Interviewer: How does a binder grip a helical surface where greasy side chains sit among acidic and basic ones? That is the problem posed by this site on a DUF1476 domain-containing protein from Bartonella.

The target sequence is MDGMKERADAFEQKYMIDEELRFKANALSNRMIGLWAADRLGKTGEAANEYAKEVVNASFQRSNEEAVVQKIVHDFHASNVEIDESKLRNKMAQLLREAIERVKNS

The starting design, an 87-residue minibinder, is DLFDAFTESVLAFFDDVEELSESMLARRAAQYFRAFMEIMIEFNADDPDDDDEAAREELEALERRARRAEEALIRRLRRRLRRRRRR

In silico complex, binder last:
Amino acid sequence: MDGMKERADAFEQKYMIDEELRFKANALSNRMIGLWAADRLGKTGEAANEYAKEVVNASFQRSNEEAVVQKIVHDFHASNVEIDESKLRNKMAQLLREAIERVKNS
Amino acid sequence: DLFDAFTESVLAFFDDVEELSESMLARRAAQYFRAFMEIMIEFNADDPDDDDEAAREELEALERRARRAEEALIRRLRRRLRRRRRR
Repeated sequence: MDGMKERADAFEQKYMIDEELRFKANALSNRMIGLWAADRLGKTGEAANEYAKEVVNASFQRSNEEAVVQKIVHDFHASNVEIDESKLRNKMAQLLREAIERVKNS
Repeated sequence: DLFDAFTESVLAFFDDVEELSESMLARRAAQYFRAFMEIMIEFNADDPDDDDEAAREELEALERRARRAEEALIRRLRRRLRRRRRR
């Protein structure tokens, strides 16, 4: 188990050195979590797309992951939609792994 | 708008450029604007109400806007580099 974690960590470090690949994967995964959140907020079509743009915009701030989490939590509370922050972070990690694979296979 | 937010974040990210050469600045700027255009293509592909002609025209206008912003950004960063190297 430690060997797999160490290889995964090494892979993530090399990937983070490649700035362009990192930027694309982060932006794509933040779009994906934005669409997921928009669905929970009852948004469809253009409204969902616009919300995802807001989430990607939040990700451009210095503490990008925390800014996205805080935005989504705030928006869910404002709409009286329940949210589990731990579950949200797990979903974001899942979508980042999927985005990395998509960018690598493009 | 998302383009303005992106441009501001890139400028802030490169605000401390004391050790970068002019060629590295240009390469980095091109990388970020190219990646941004790819993301905007993804957003346009997901809009179900866009027709193909309007979407194409909007992306072409955005590409021209991005090219101008990239050139302006490089010019700004070069001026900052000169000021820091004073003398």

Designer: It has to cover the nonpolar groups without stranding the charges. Every structure and binding outcome here is computed, not measured.

Interviewer: The binder's P48 sits in a loop, with no steady target contact. Would the P48E variant hurt the predicted grip?

Designer: No, binding should hold steady. Glutamate finds no lasting partner either, so the starting design remains the running best.

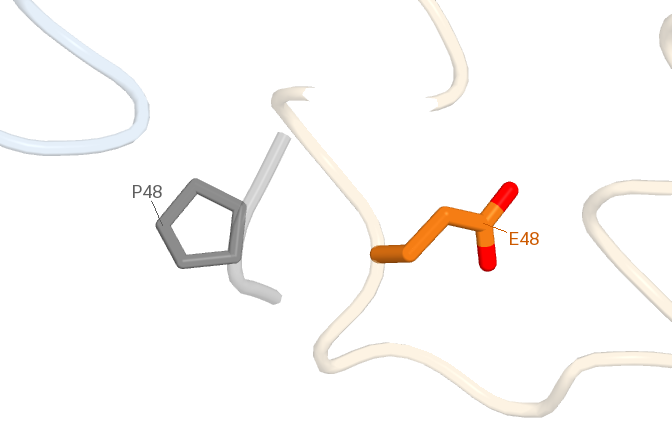
P48E, with no target residue close enough to draw; close-ups show old side chains gray, new ones orange and target residues blue. The close-ups each come from a single predicted structure, whose polar contacts are dashed; the text goes by what most predictions agree on, which may be fewer bonds.

Interviewer: The binder's A35, in helix 2, rests against target F23 and K24. Is A35S predicted to bind more strongly?

Designer: No, it appears comparable and isn't kept. Serine retains that packing and hydrogen-bonds to target E20, perhaps only repaying the cost of taking its hydroxyl out of water.

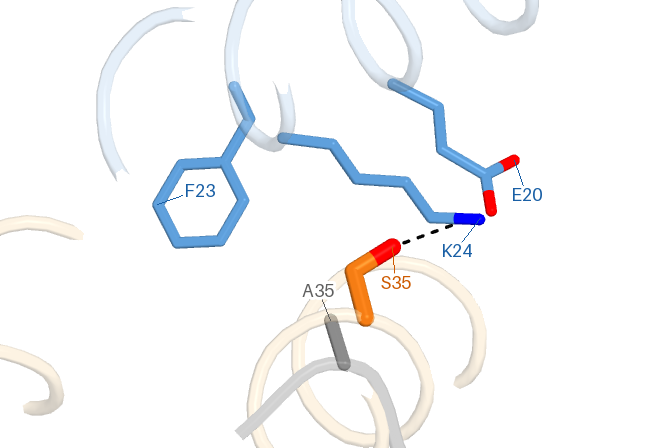
A35S with target E20, F23 and K24.

Interviewer: Also in helix 2, E42 grazes target R31, while F43 packs against target R31, A52, K53 and V56. Would E42K+F43Y give me a better binder?

Designer: No, a far worse one is predicted, with no reliable docking. Lysine might repel the target's arginine, or tyrosine might bury a hydroxyl, but their effects can't be separated.

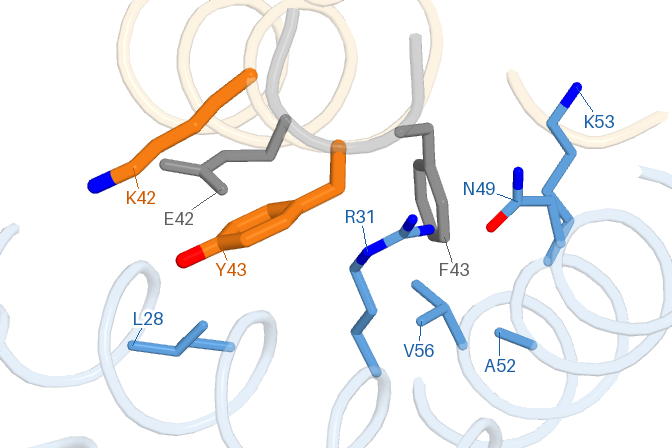
E42K+F43Y with target R31, A52, K53 and V56.

Interviewer: R80, in the binder's helix 3, has no regular contact with the target. Would R80A be a step backward?

Designer: Yes, predicted binding worsens and the placement becomes uncertain. The contacts don't explain why.

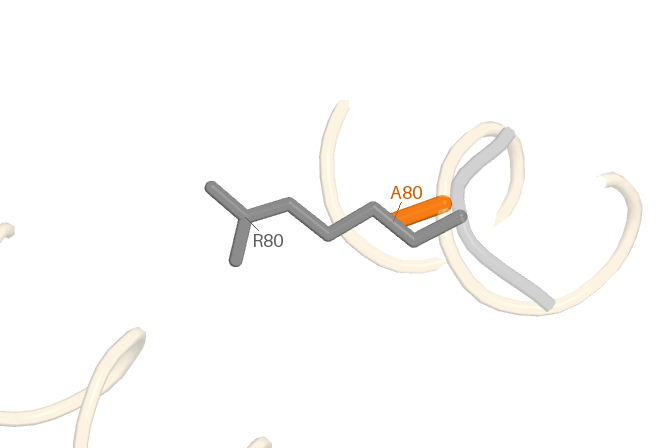
R80A laid onto the earlier pose, with no target residue close enough to draw.

Interviewer: I only have budget for improvements. The binder's S9, in helix 1, touches target F60. Does S9V qualify?

Designer: It doesn't; predicted binding falls sharply, and no convincing complex forms. Valine branches right beside the backbone, which may suit this helical position poorly.

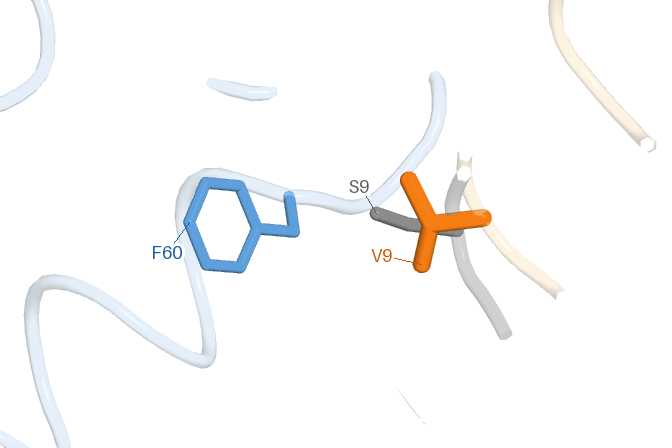
S9V laid onto the earlier pose, with target F60.

Interviewer: Back to the binder's F43, lying against target R31, A52, K53 and V56. Can I order F43L without worrying about losing binding?

Designer: No, expect a steep drop and no dependable pose. Leucine is hydrophobic too, but probably cannot span that patch as a flat ring does.

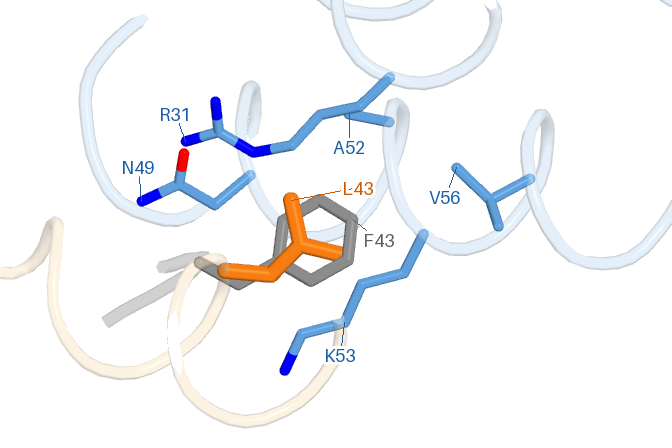
F43L with target R31, A52, K53 and V56.

Interviewer: L2, near the start of the binder's helix 1, packs against target K53, N57 and F60. Would L2S hurt the grip?

Designer: Yes, it is predicted to weaken binding greatly, leaving the docking unresolved. Small, polar serine presumably leaves that surface uncovered.

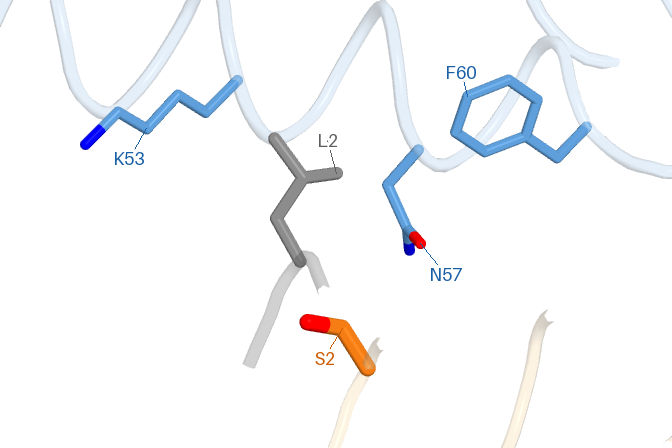
L2S laid onto the earlier pose, with target K53, N57 and F60.

Interviewer: A5 in helix 1 just brushes target N57, and F36 in helix 2 brushes target F23. Is A5Y+F36M predicted to bind more strongly?

Designer: No, far more weakly, and without a trustworthy arrangement. Tyrosine may crowd the interface, or losing the phenylalanine may loosen it; either substitution could be responsible.

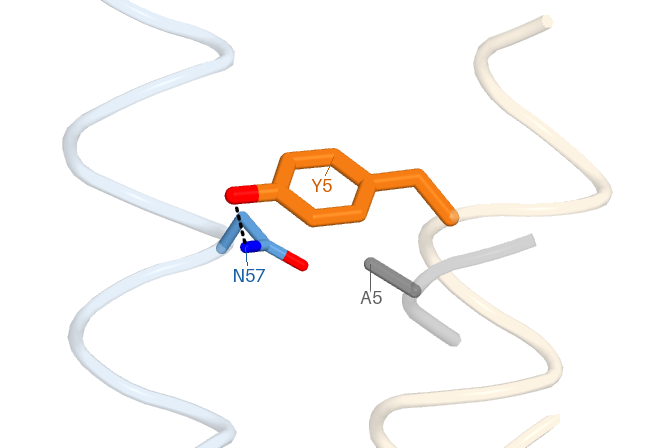
A5Y from the A5Y+F36M variant, with target N57.

Interviewer: Take the binder's S9 again, against target F60. Would ordering S9W give me a better binder?

Designer: Yes, a better one is predicted, and it becomes the running best. Tryptophan reaches both F23 and F60 on the target. Given valine's result, the gain probably comes from the ring's reach and shape more than from greasiness alone.

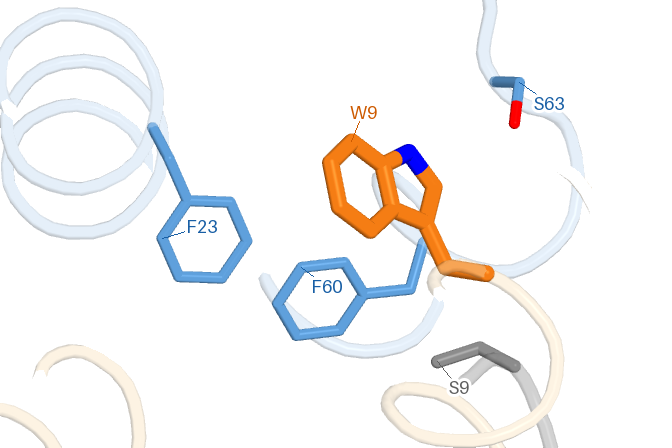
S9W with target F23, F60 and S63.

Interviewer: The binder's L2 now contacts target K53, V56, N57 and F60. Would L2F be a step backward?

Designer: Yes, a large one in the prediction, with no settled binding mode. Taken with serine, this suggests the spot needs a nonpolar side chain of about leucine's size and shape.

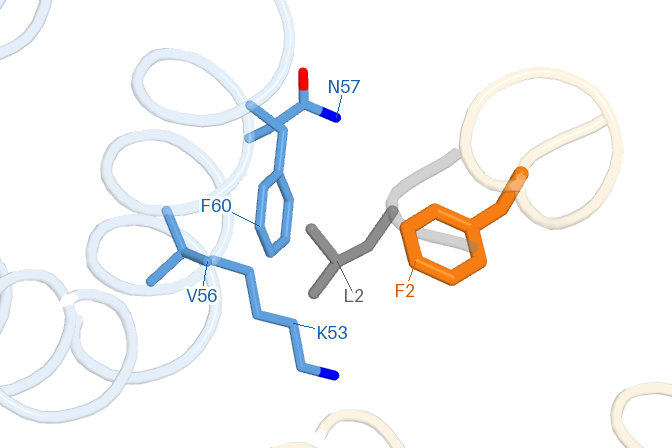
L2F laid onto the earlier pose, with target K53, V56, N57 and F60.

Interviewer: In the running best, E42 forms a salt bridge with target R102. Does E42I earn a place in my budget?

Designer: It does; predicted binding goes up, so it carries forward. Isoleucine only skims target L28 and R102. The binder's I39 gains packing on target K24, while its F43 loses target A52 and K53. The helix may seat differently, but these contacts don't clearly explain the gain.

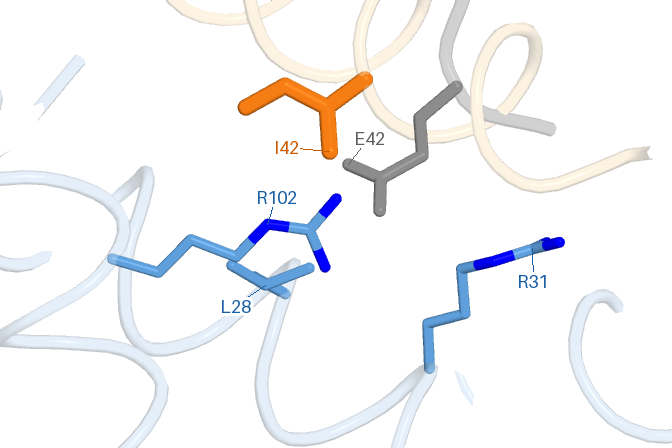
E42I with target L28, R31 and R102.

Interviewer: In helix 2, Y32 leans on target F23, and I42 has those light contacts with target L28 and R102. Can I order Y32W+I42R without losing binding?

Designer: No, predicted binding drops heavily and the pose becomes doubtful. Tryptophan could be too bulky, or arginine could repel the target's nearby arginines. Neither is tested alone.

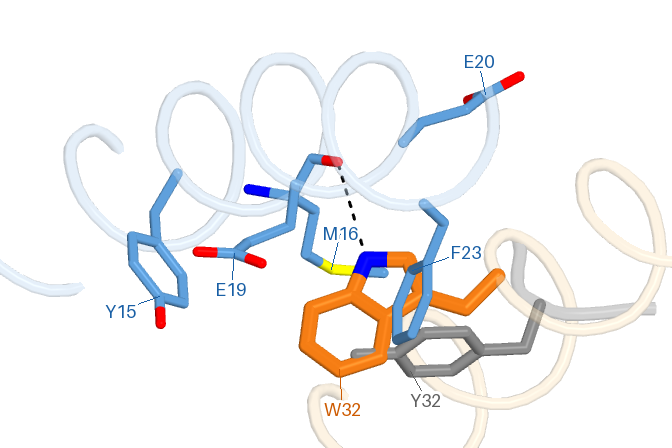
Y32W from the Y32W+I42R variant, with target M16, E19, E20 and F23.

Interviewer: The binder's Q31, in helix 2, packs against target M16 and E20 and hydrogen-bonds to the M16 backbone. Would Q31M hurt the grip?

Designer: No, it should improve it, giving a new running best. Methionine gives up the hydrogen bond but lies along target M16, E19 and E20, plausibly suiting their nonpolar portions. The binder's R27 also gains packing on target M16, and its R28 a salt bridge with target E19.

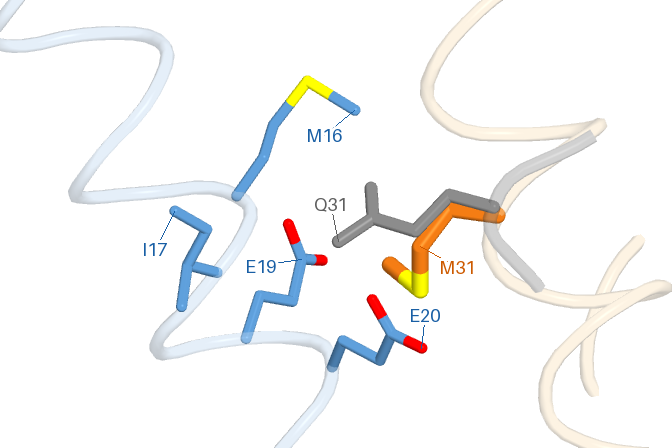
Q31M with target M16, E19 and E20.

Interviewer: F13 in helix 1 hardly reaches target E19. The loop residue D47 hydrogen-bonds to target N49 and sits near the like-charged target E46. Is F13K+D47E predicted to bind more strongly?

Designer: Yes, it appears to, and both substitutions are kept. K13 forms a salt bridge with target E19, while E47 packs against target N49 with no close approach to target E46. The binder's R28 switches its bridge from target E19 to E12 and packs against target Y15. Better charge matching is a likely reason, though the credit belongs to the pair.

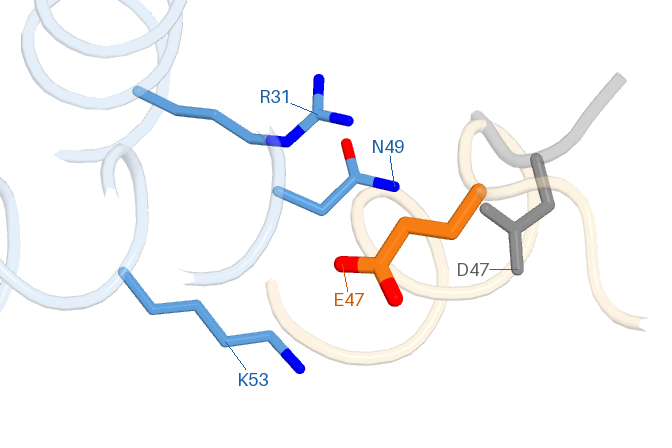
D47E from the F13K+D47E variant, with target R31, N49 and K53.

Interviewer: The binder's A5 now rests on target F60. Would A5G give me a better binder?

Designer: No, a predicted equivalent, so alanine stays. Glycine makes only glancing contact with target N57 and F60, suggesting the methyl group contributes little.

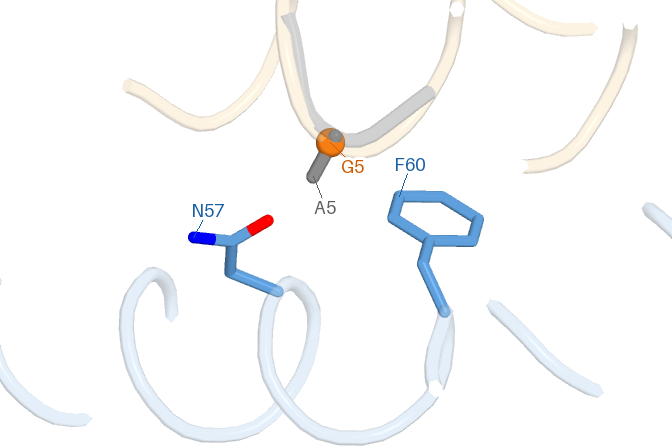
A5G with target N57 and F60.

Interviewer: The binder's M31 covers target M16, E19 and E20. Would M31F be a step backward?

Designer: Yes, modelled binding worsens. Phenylalanine touches the same residues, so the contacts alone don't explain it. A flexible nonpolar chain may fit here better than either a rigid ring or polar glutamine.

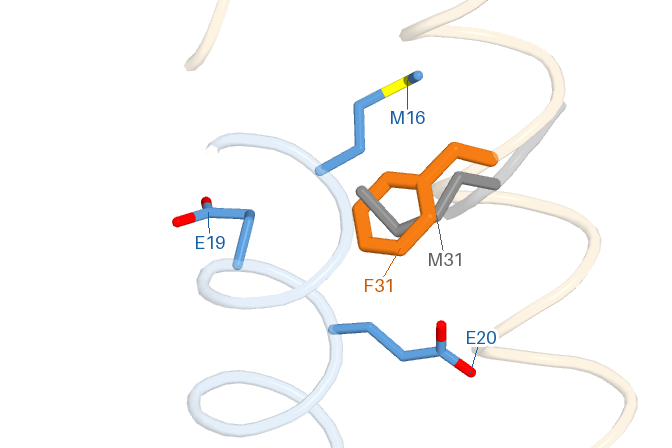
M31F with target M16, E19 and E20.

Interviewer: With the binder's A5 on target F60 and its F36 now packed against target F23, does A5G+F36M qualify for my budget?

Designer: It doesn't; predicted binding goes down. Glycine again loosens its contact, although methionine reaches both target F23 and F60. Since A5G alone makes little difference, suspicion falls on F36M, alone or in combination. Ring-to-ring packing may matter more than extra reach.

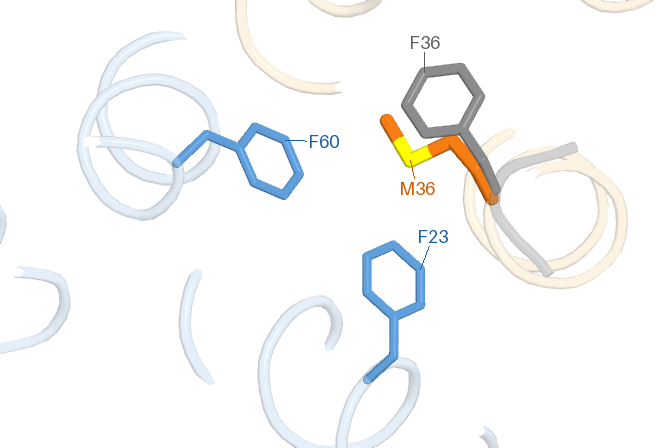
F36M from the A5G+F36M variant, with target F23 and F60.

Interviewer: The binder's L2 currently packs against target V56, N57 and F60. Can I order L2E without worrying about losing binding?

Designer: No, the prediction is a drop. Glutamate merely grazes target N57, and the binder's E47 loses target N49. A charged side chain probably cannot replace leucine's snug nonpolar fit.

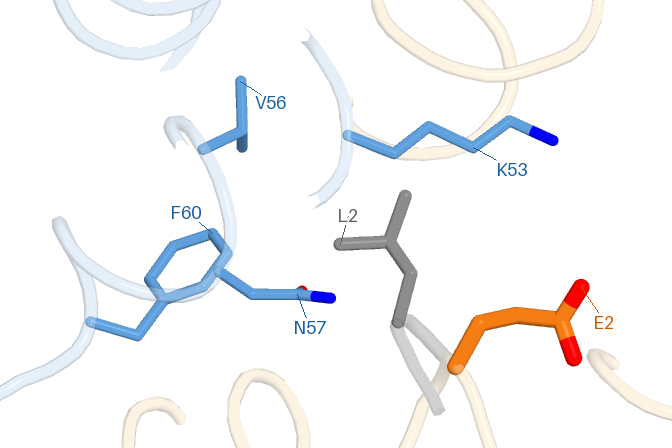
L2E with target K53, V56, N57 and F60.

Interviewer: Which design comes out best overall?

Designer: The one carrying S9W+F13K+Q31M+E42I+D47E. It has a confidently modelled interface and is predicted to bind far better than the start.

Its sequence is DLFDAFTEWVLAKFDDVEELSESMLARRAAMYFRAFMEIMIIFNADEPDDDDEAAREELEALERRARRAEEALIRRLRRRLRRRRRR

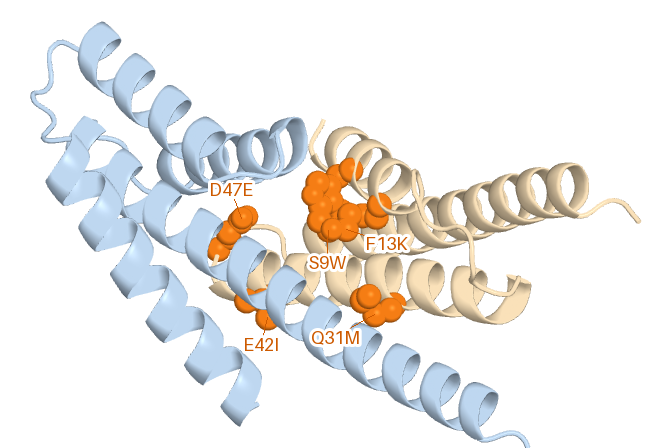
The whole final complex, with the target pale blue, the binder pale orange and side chains that differ from the start as orange spheres.

Interviewer: So what does this target want from a binder?

Designer: The predictions favor aromatic cover over target F23 and F60, supplied by the binder's F6, W9 and F36, with W9 also hydrogen-bonding to target S63. Around that, they favor leucine at binder position 2 against target V56 and F60, phenylalanine at 43 against target R31 and V56, flexible methionine at 31 along target M16, and isoleucine over glutamate at 42.

The modelled charge pairs put the binder's K13, R28 and R34 against target E19, E12 and E20, and its E38 and D46 against target K24 and R31, respectively.

The predictions argue against serine, glutamate or phenylalanine at binder position 2, valine at 9, phenylalanine at 31, leucine at 43 and alanine at 80. Methionine at 36 and positive charge at 42 are also suspect, though they appear only alongside other substitutions.